Changing a minibinder against a Bacillales pyridoxamine 5'-phosphate oxidase N-terminal domain protein

The target is a pyridoxamine 5'-phosphate oxidase N-terminal domain-containing protein from Bacillales, with the sequence: MKTDTNALSPAVIDQLQGEKLMFAVTANEDNEIYSTAISWLAAVNDHLIRFAISPKSPLIRNISQRPKMQILFAIPEHTLAITGTARVQSDPIPDMPFPMLCVELAINRVDDIMFYGGVVTSEPKYMKTYAADLSKKLDTAIYTALRKPE

The starting minibinder is: FSNMTKEEQKAELRAHLAILEAMDKGGGFSEEEIRDAIGDAASFVILLAWEPMKKDEELYNLPGDVMEAGPTHRQRIRALMIIIRKELARM

Predicted complex (target, then binder):
């Protein structure tokens, strides 16, 4: 029985610290929906999420028109839709060989969207298709930027 | 790369480029072979050219076309070919 619908629980904050396969959903001013998978995301605190996205992504254009968006994911105990208001940080994430933008998502609502009668038993897994040392170097630069205190 | 001479680095870049060029011509490559070739080439050239990429506007804007969601395998291959050719020319 969960009634707090405007903040992340401590358990969800602990889970949203990178390496999760999540989905970001935005819409443009013509109500066209764009969805994409992301993994470079961190919960900063109970009201703020940050994630990294390419400046070329349609997500960036969409939030400039309509800043409301959702993050969705399904893991054991937590099948959530997180609705929030997005803002793009003015400077690209530093120490990267290509531009990545940091988007801050101010959380408006957290909805438990799991249907009655089911439980998620495992989270989706994915593997990186590029070398571990590149992955580590990119992740260091990204998560350093995403995890800065508010 | 601390163990590689500049000529060895160029030779490795040319080897990656040759594989990508063959794949760009099409035919005979599995999904896994294409995925692995893209990952191997991207890993090598981005790590090798990390500092030059930060300073060169043309190089800075290309790796996103390899790494982000959306691009097809062919689009990623073509972006990598451009990156590798530019790095070879710079070296």
């Amino acid at each position: 029985m969960k009634t707090d619908t405007n903040a992340l629980s401590p358990a969800v904050i602990d889970q949203l610290q990178g390496e999760k396969l999540m989905f970001a959903v935005t819409a443009n001013e013509d109500n066209e929906i764009y969805s994409t998978a992301i993994s470079w995301l961190a919960a900063v605190n109970d009201h703020l999420i940050r994630f990294a996205i390419s400046p070329k992504s349609p997500l960036i254009r969409n939030i400039s028109q309509r800043p409301k968006m959702q993050i969705l994911f399904a893991i054991p105990e937590h099948t959530l839709a997180i609705t929030g208001t997005a803002r793009v940080q003015s400077d690209p994430i530093p120490d990267m060989p290509f531009p990545m933008l940091c988007v801050e998502l101010a959380i408006n609502r957290v909805d438990d969207i799991m249907f009655y009668g089911g439980v998620v038993t495992s989270e989706p897994k994915y593997m990186k298709t590029y070398a571990a040392d590149l992955s580590k170097k990119l992740d260091t630069a990204i998560y350093t930027a995403l995890r800065k205190p508010e | 790369f601390s163990n590689m001479t500049k000529e060895e680095q160029k030779a490795e870049l040319r080897a990656h480029l040759a594989i990508l060029e063959a794949m760009d011509k099409g035919g005979g490559f599995s999904e896994e072979e294409i995925r692995d070739a893209i990952g191997d080439a991207a890993s090598f050239v981005i790590l090798l050219a990390w500092e030059p990429m930060k300073k060169d506007e043309e190089l800075y804007n290309l790796p996103g076309d390899v790494m982000e969601a959306g691009p097809t395998h062919r689009q990623r291959i073509r972006a990598l070919m451009i990156i590798i050719r530019k790095e070879l020319a710079r070296m």

All structures and binding effects described here are computed, and however reasonable they look, none has been measured.

The first step combines L47S, K54R and Y60W, and computed binding goes down sharply. In the baseline, all three positions touch the target: Leu47 rests on its Asp133 and Leu134, Lys54 on its Met96, and Tyr60 on its Pro97, Phe98 and Pro99. Serine removes nonpolar surface while arginine and tryptophan add bulk, but the variant cannot be placed reliably and no single change can be blamed.

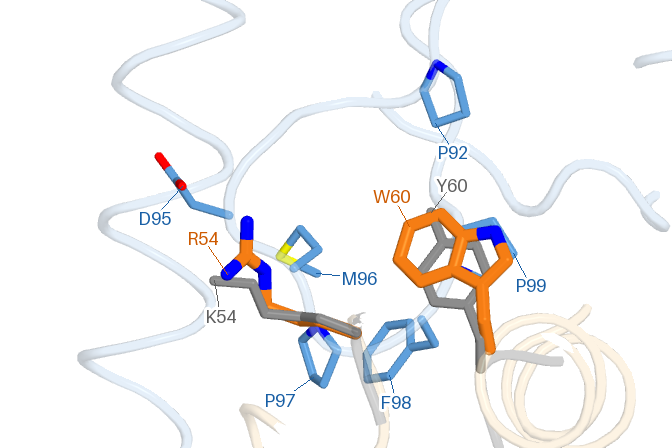
Y60W and K54R near target residues Asp95 to Pro99, with old side chains gray, new ones orange and the target's residues blue. These views use one predicted model apiece and draw its polar contacts as dashes; some don't hold up in repeat predictions, and the text doesn't count them.

P52R is predicted to be strongly deleterious. Neither proline nor arginine at this site in the binder's second helix touches the target steadily, yet the contacts along that helix shift. Ser43, Leu47 and Met53 lose their packing on the target's Ala131, Asp133 and Pro97, respectively, while Ile46 and Trp50 pick up its Phe98 and Leu134. Replacing proline may alter how the helix sits in this design.

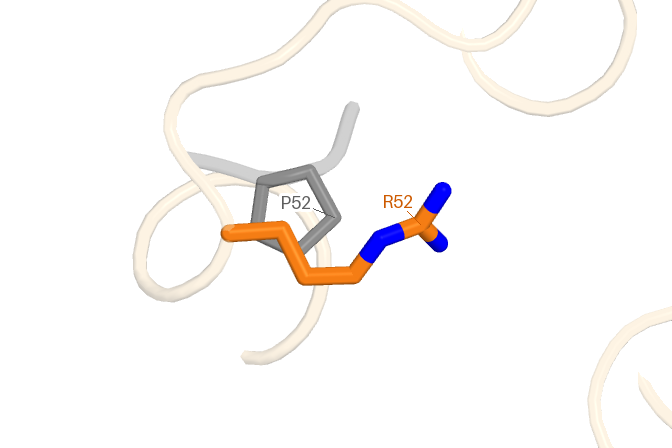
P52R, with no target residue near enough to be drawn.

With E68R, the design is a much poorer predicted binder. Glu68, in a binder loop, hydrogen-bonds to the target's Ser54 and lies against its Lys56. Arginine keeps the hydrogen bond but trades Lys56 for the target's Met100. The likely cost is the charge reversal beside a lysine.

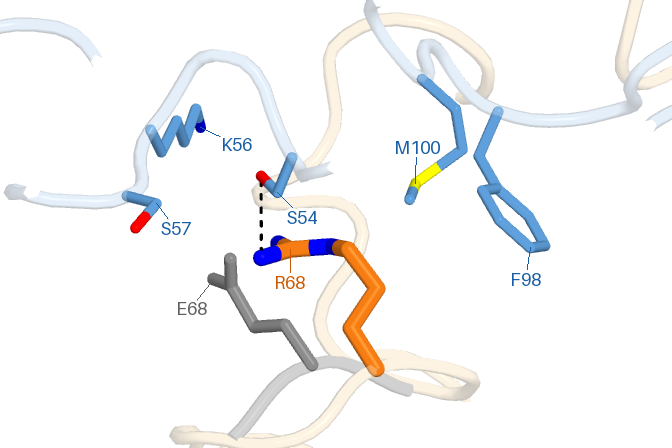
E68R with target Ser54, Lys56, Phe98 and Met100.

Together, E51D, Y60R and P63V score far below the baseline. Binder position 51 stays off the target, Val63 keeps proline's contact with the target's Phe98, and Arg60 still covers its Pro97 to Pro99, even adding a hydrogen bond to its Met96 backbone. Meanwhile the binder's Ser43, Leu47 and Met53 lose the same packing as with P52R, though Ile46 and Trp50 gain some. The extra hydrogen bond does not rescue this combination.

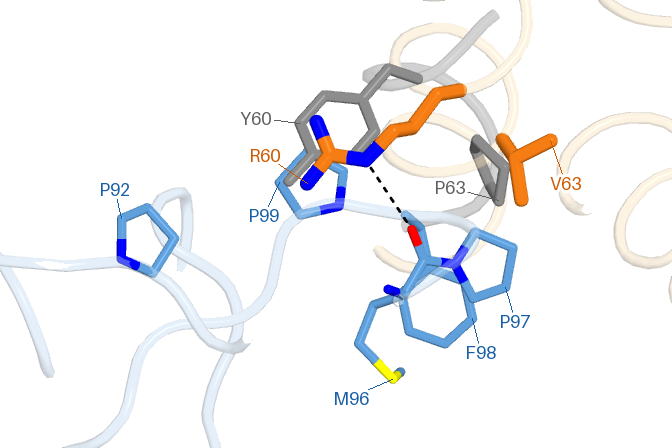
Y60R and P63V beside target Met96, Pro97, Phe98 and Pro99.

F1S is predicted to be neutral. Neither side chain at the binder's N-terminus makes lasting contact with the target, which fits the lack of effect. The baseline keeps Phe1.

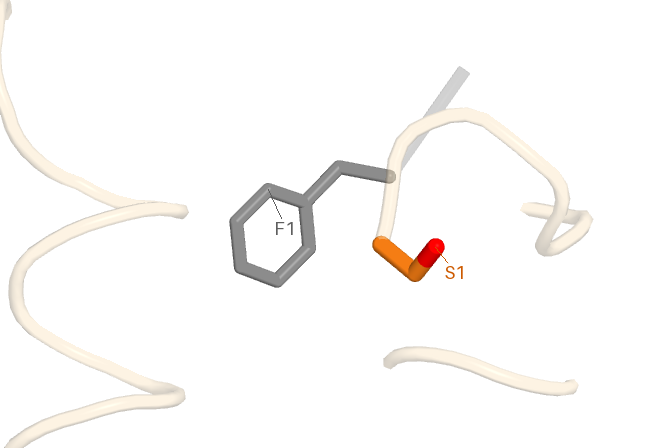
F1S, with no target residue within drawing range.

The next change, L47H, is predicted to bind far worse. Leucine in the binder's second helix touches the target's Asp133 and Leu134, whereas histidine holds only Asp133. The binder's Trp50 now reaches Leu134, but that apparently does not make up for putting a polar ring where two leucines met.

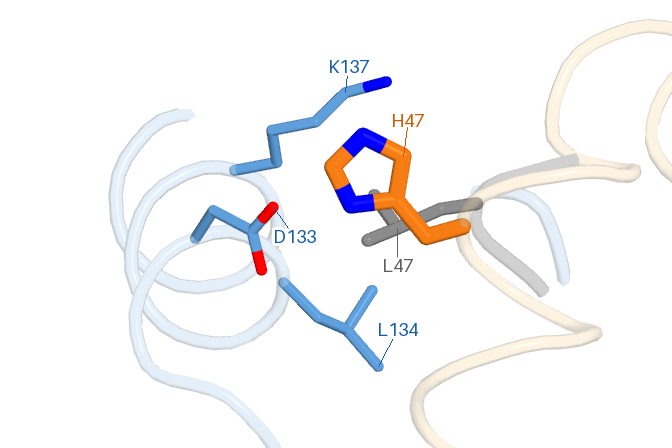
L47H facing target Asp133, Leu134 and Lys137.

Computed binding falls steeply with R35H, Y60V and N61L. In the baseline, Arg35 leans on the target's Thr129, Tyr60 covers its Pro97 to Pro99, and the Asn61 backbone hydrogen-bonds to its Lys56. Valine offers much less surface than tyrosine, which may matter, but with simultaneous changes and no dependable pose the cause stays open.

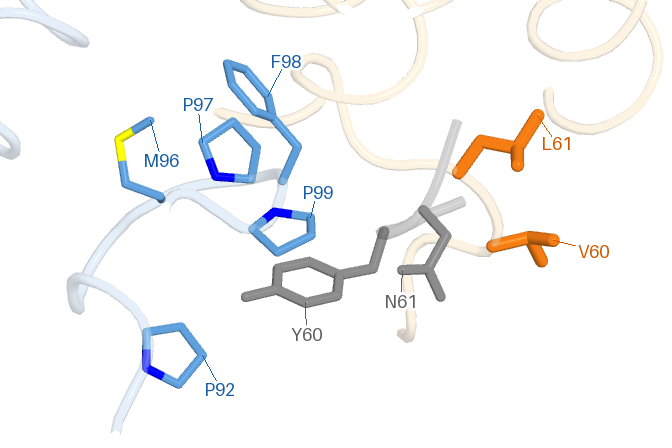
Y60V and N61L, with the variant laid onto the earlier design's pose, and target Met96 to Pro99.

S43F scores well below the baseline, by a large margin. Ser43, in the binder's second helix, sits against the target's Ala131 and hydrogen-bonds to its backbone. A phenylalanine side chain cannot make that bond and probably needs more room than is available. The model finds no convincing placement for this variant.

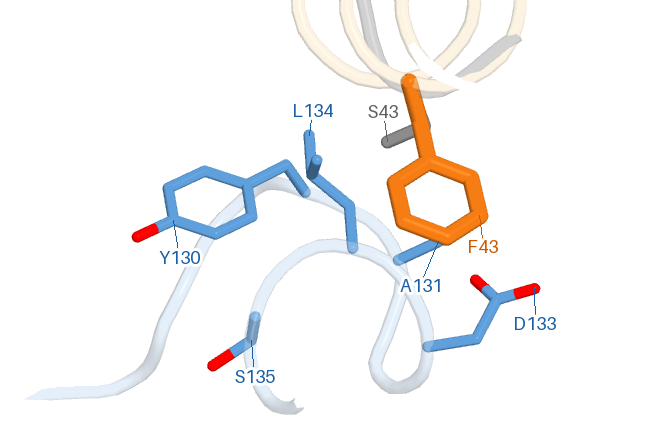
S43F, with the variant laid onto the earlier design's pose, near target Tyr130, Ala131 and Leu134.

W50M is also a far poorer predicted binder. The binder's Trp50 bridges two parts of the target, touching Pro97 in a loop and Lys137 and Leu138 in a helix. Methionine is nonpolar too, but is probably too slender and flexible to stand in for the broad indole ring. Its binding mode is left uncertain.

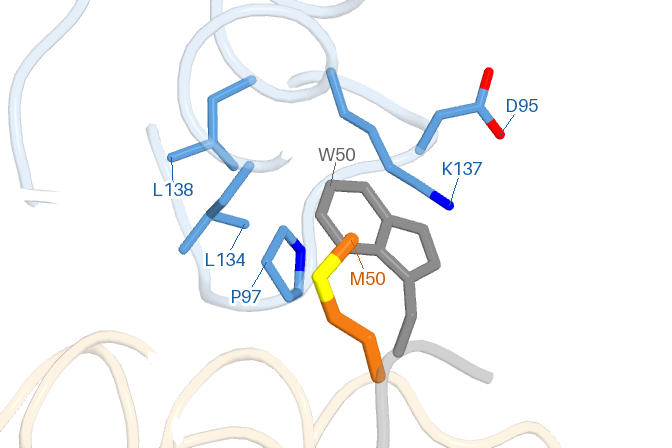
W50M among target Pro97, Leu134, Lys137 and Leu138.

The combination L47Y, Y60F and E68Y is predicted to be severely deleterious. It puts a larger ring where the binder met the target's Leu134, removes a hydroxyl beside its Pro97 to Pro99, and takes away the negative charge near its Lys56. No trustworthy pose results. Even the conservative Y60F cannot be judged in this company.

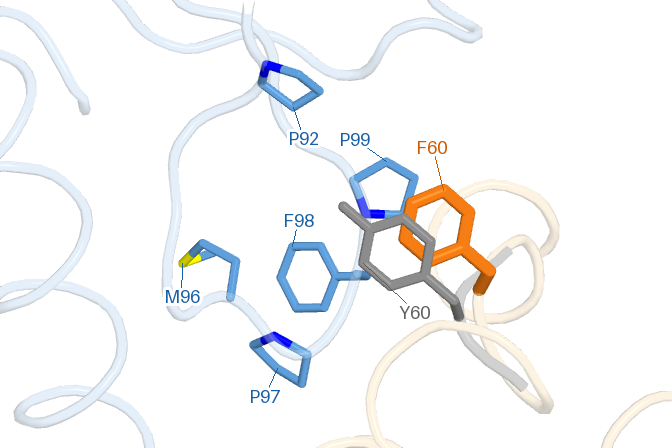
Y60F next to target Met96, Pro97, Phe98 and Pro99.

S43V sends computed binding far down. Valine is much smaller than phenylalanine, yet this variant also lacks a well-defined pose. Both replacements drop the hydroxyl and add bulk, suggesting that the site against the target's Ala131 needs serine's hydrogen bond, its small size, or both.

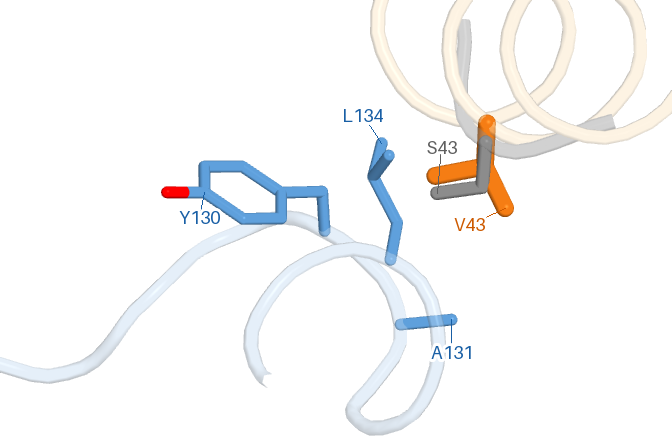
S43V with target Tyr130, Ala131 and Leu134.

M67F is predicted to be beneficial. In the binder's third helix, phenylalanine touches the same target residues as methionine, Phe98 and Tyr130. With no new partner, the gain may come from a rigid ring fitting more closely against those aromatic side chains. This design becomes the baseline.

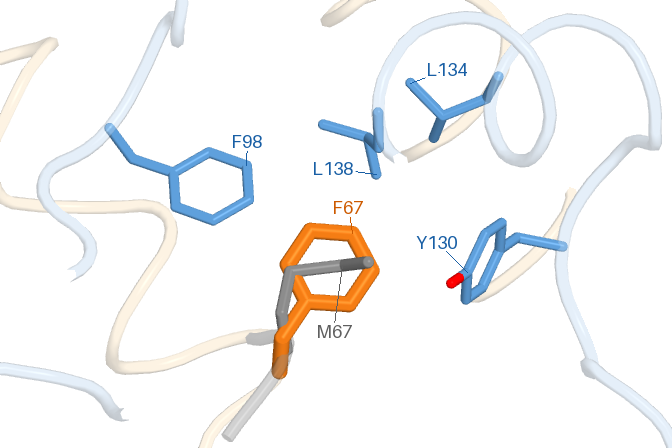
M67F with target Phe98, Tyr130, Leu134 and Leu138.

K54I scores far below this new baseline. Lys54, in the binder's second helix, lies against the target's Met96, and isoleucine keeps that contact while also touching its Asp95. The added contact sets a nonpolar group beside a carboxylate and removes a nearby positive charge, which could explain the loss.

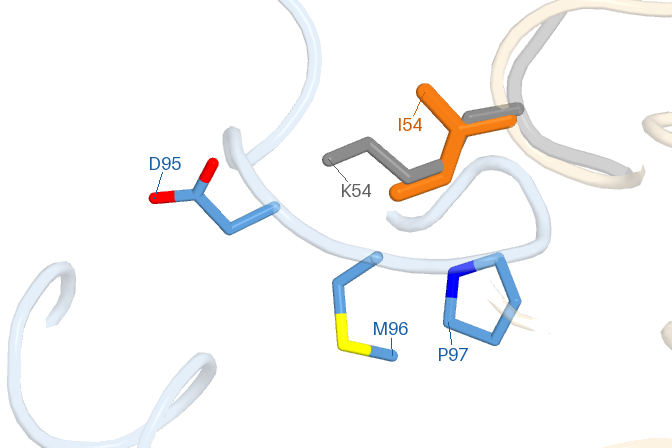
K54I beside target Asp95, Met96 and Pro97.

W50M, now made with Phe67 present, is again predicted to bind much worse. As before, there is no reliable pose once the tryptophan spanning the target's Pro97, Lys137 and Leu138 is gone. The added ring at binder position 67 does not compensate.

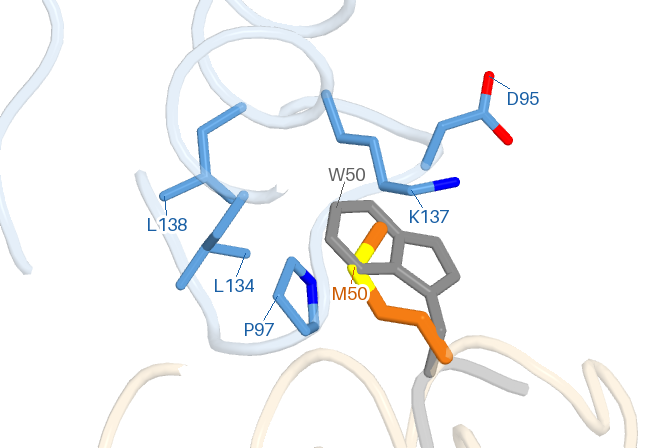
W50M with target Asp95, Pro97, Lys137 and Leu138.

With P63A, computed binding goes up. Alanine in the binder's third helix still touches the target's Phe98. Elsewhere the binder's Lys54 reaches the target's Asp95 and Phe67 reaches its Leu138, while the backbone hydrogen bond from Asn61 to the target's Lys56 is lost. A smaller residue that suits a helix may let the binder settle differently. Ala63 joins Phe67 in the baseline.

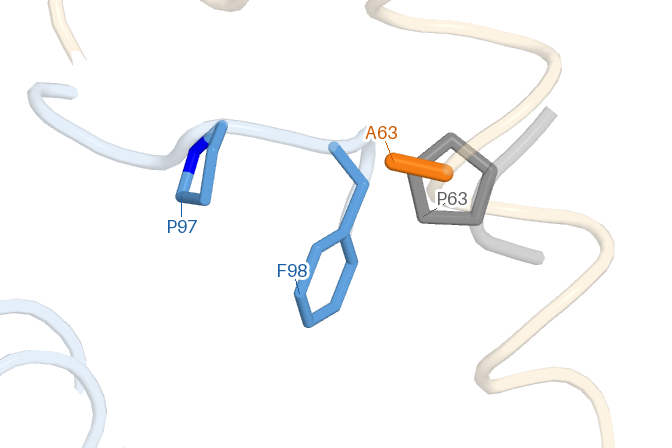
P63A near target Pro97 and Phe98.

P52R, F67M and P71A together give a better predicted binder, and all three are carried forward. Binder positions 52 and 71 have no steady target partner before or after. Restoring Met67 keeps the target's Phe98 and Tyr130 but gives up its Leu138, and the binder's Trp50 gains its Leu134. These contacts do little to explain the gain, and no change can be credited alone. P52R scored far below the starting design by itself, so its effect may depend on Ala63, Ala71 or both.

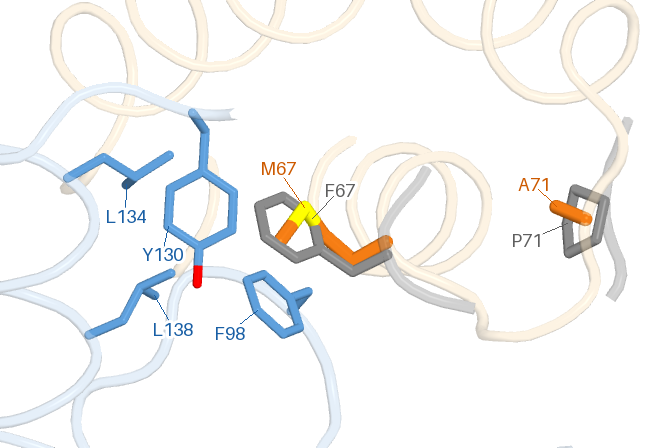
F67M and P71A, with target Phe98, Tyr130, Leu134 and Leu138.

That design is the best overall and is predicted to bind far better than the start, from which it differs by P52R, P63A and P71A: FSNMTKEEQKAELRAHLAILEAMDKGGGFSEEEIRDAIGDAASFVILLAWERMKKDEELYNLAGDVMEAGATHRQRIRALMIIIRKELARM

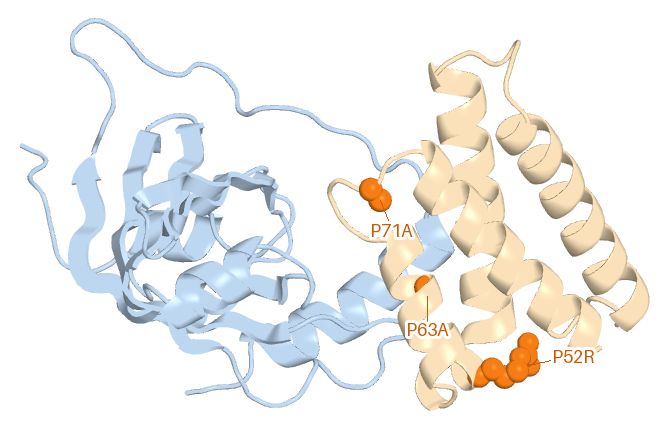
The whole final complex, with the target pale blue, the binder pale orange and side chains that differ from the start as orange spheres.

In this confidently modelled interface, the predictions favor nonpolar cover for the target's Pro97 to Pro99 loop and the helix face around Leu134 and Leu138. The binder's second helix supplies a broad aromatic ring at Trp50 and an aliphatic side chain at Leu47, flanked by Ile46 and Met53. Its third helix surrounds the target's Phe98 with Tyr60, a small Ala63, and methionine or phenylalanine at 67. Tyr60 is never changed alone, so the need for that exact residue is less certain.

Around this patch, the predictions favor matched polar groups: the binder's small Ser43 bonded to the target's Ala131 backbone, Lys54 forming a salt bridge with its Asp95, and the acidic Asp65 and Glu68 engaging its Lys56 and Ser54, respectively. They argue against a larger nonpolar residue at binder position 43, histidine at 47, methionine at 50, isoleucine at 54 and arginine at 68. Replacing binder prolines can help computed binding, even away from the target, but the result appears to depend on the rest of the sequence.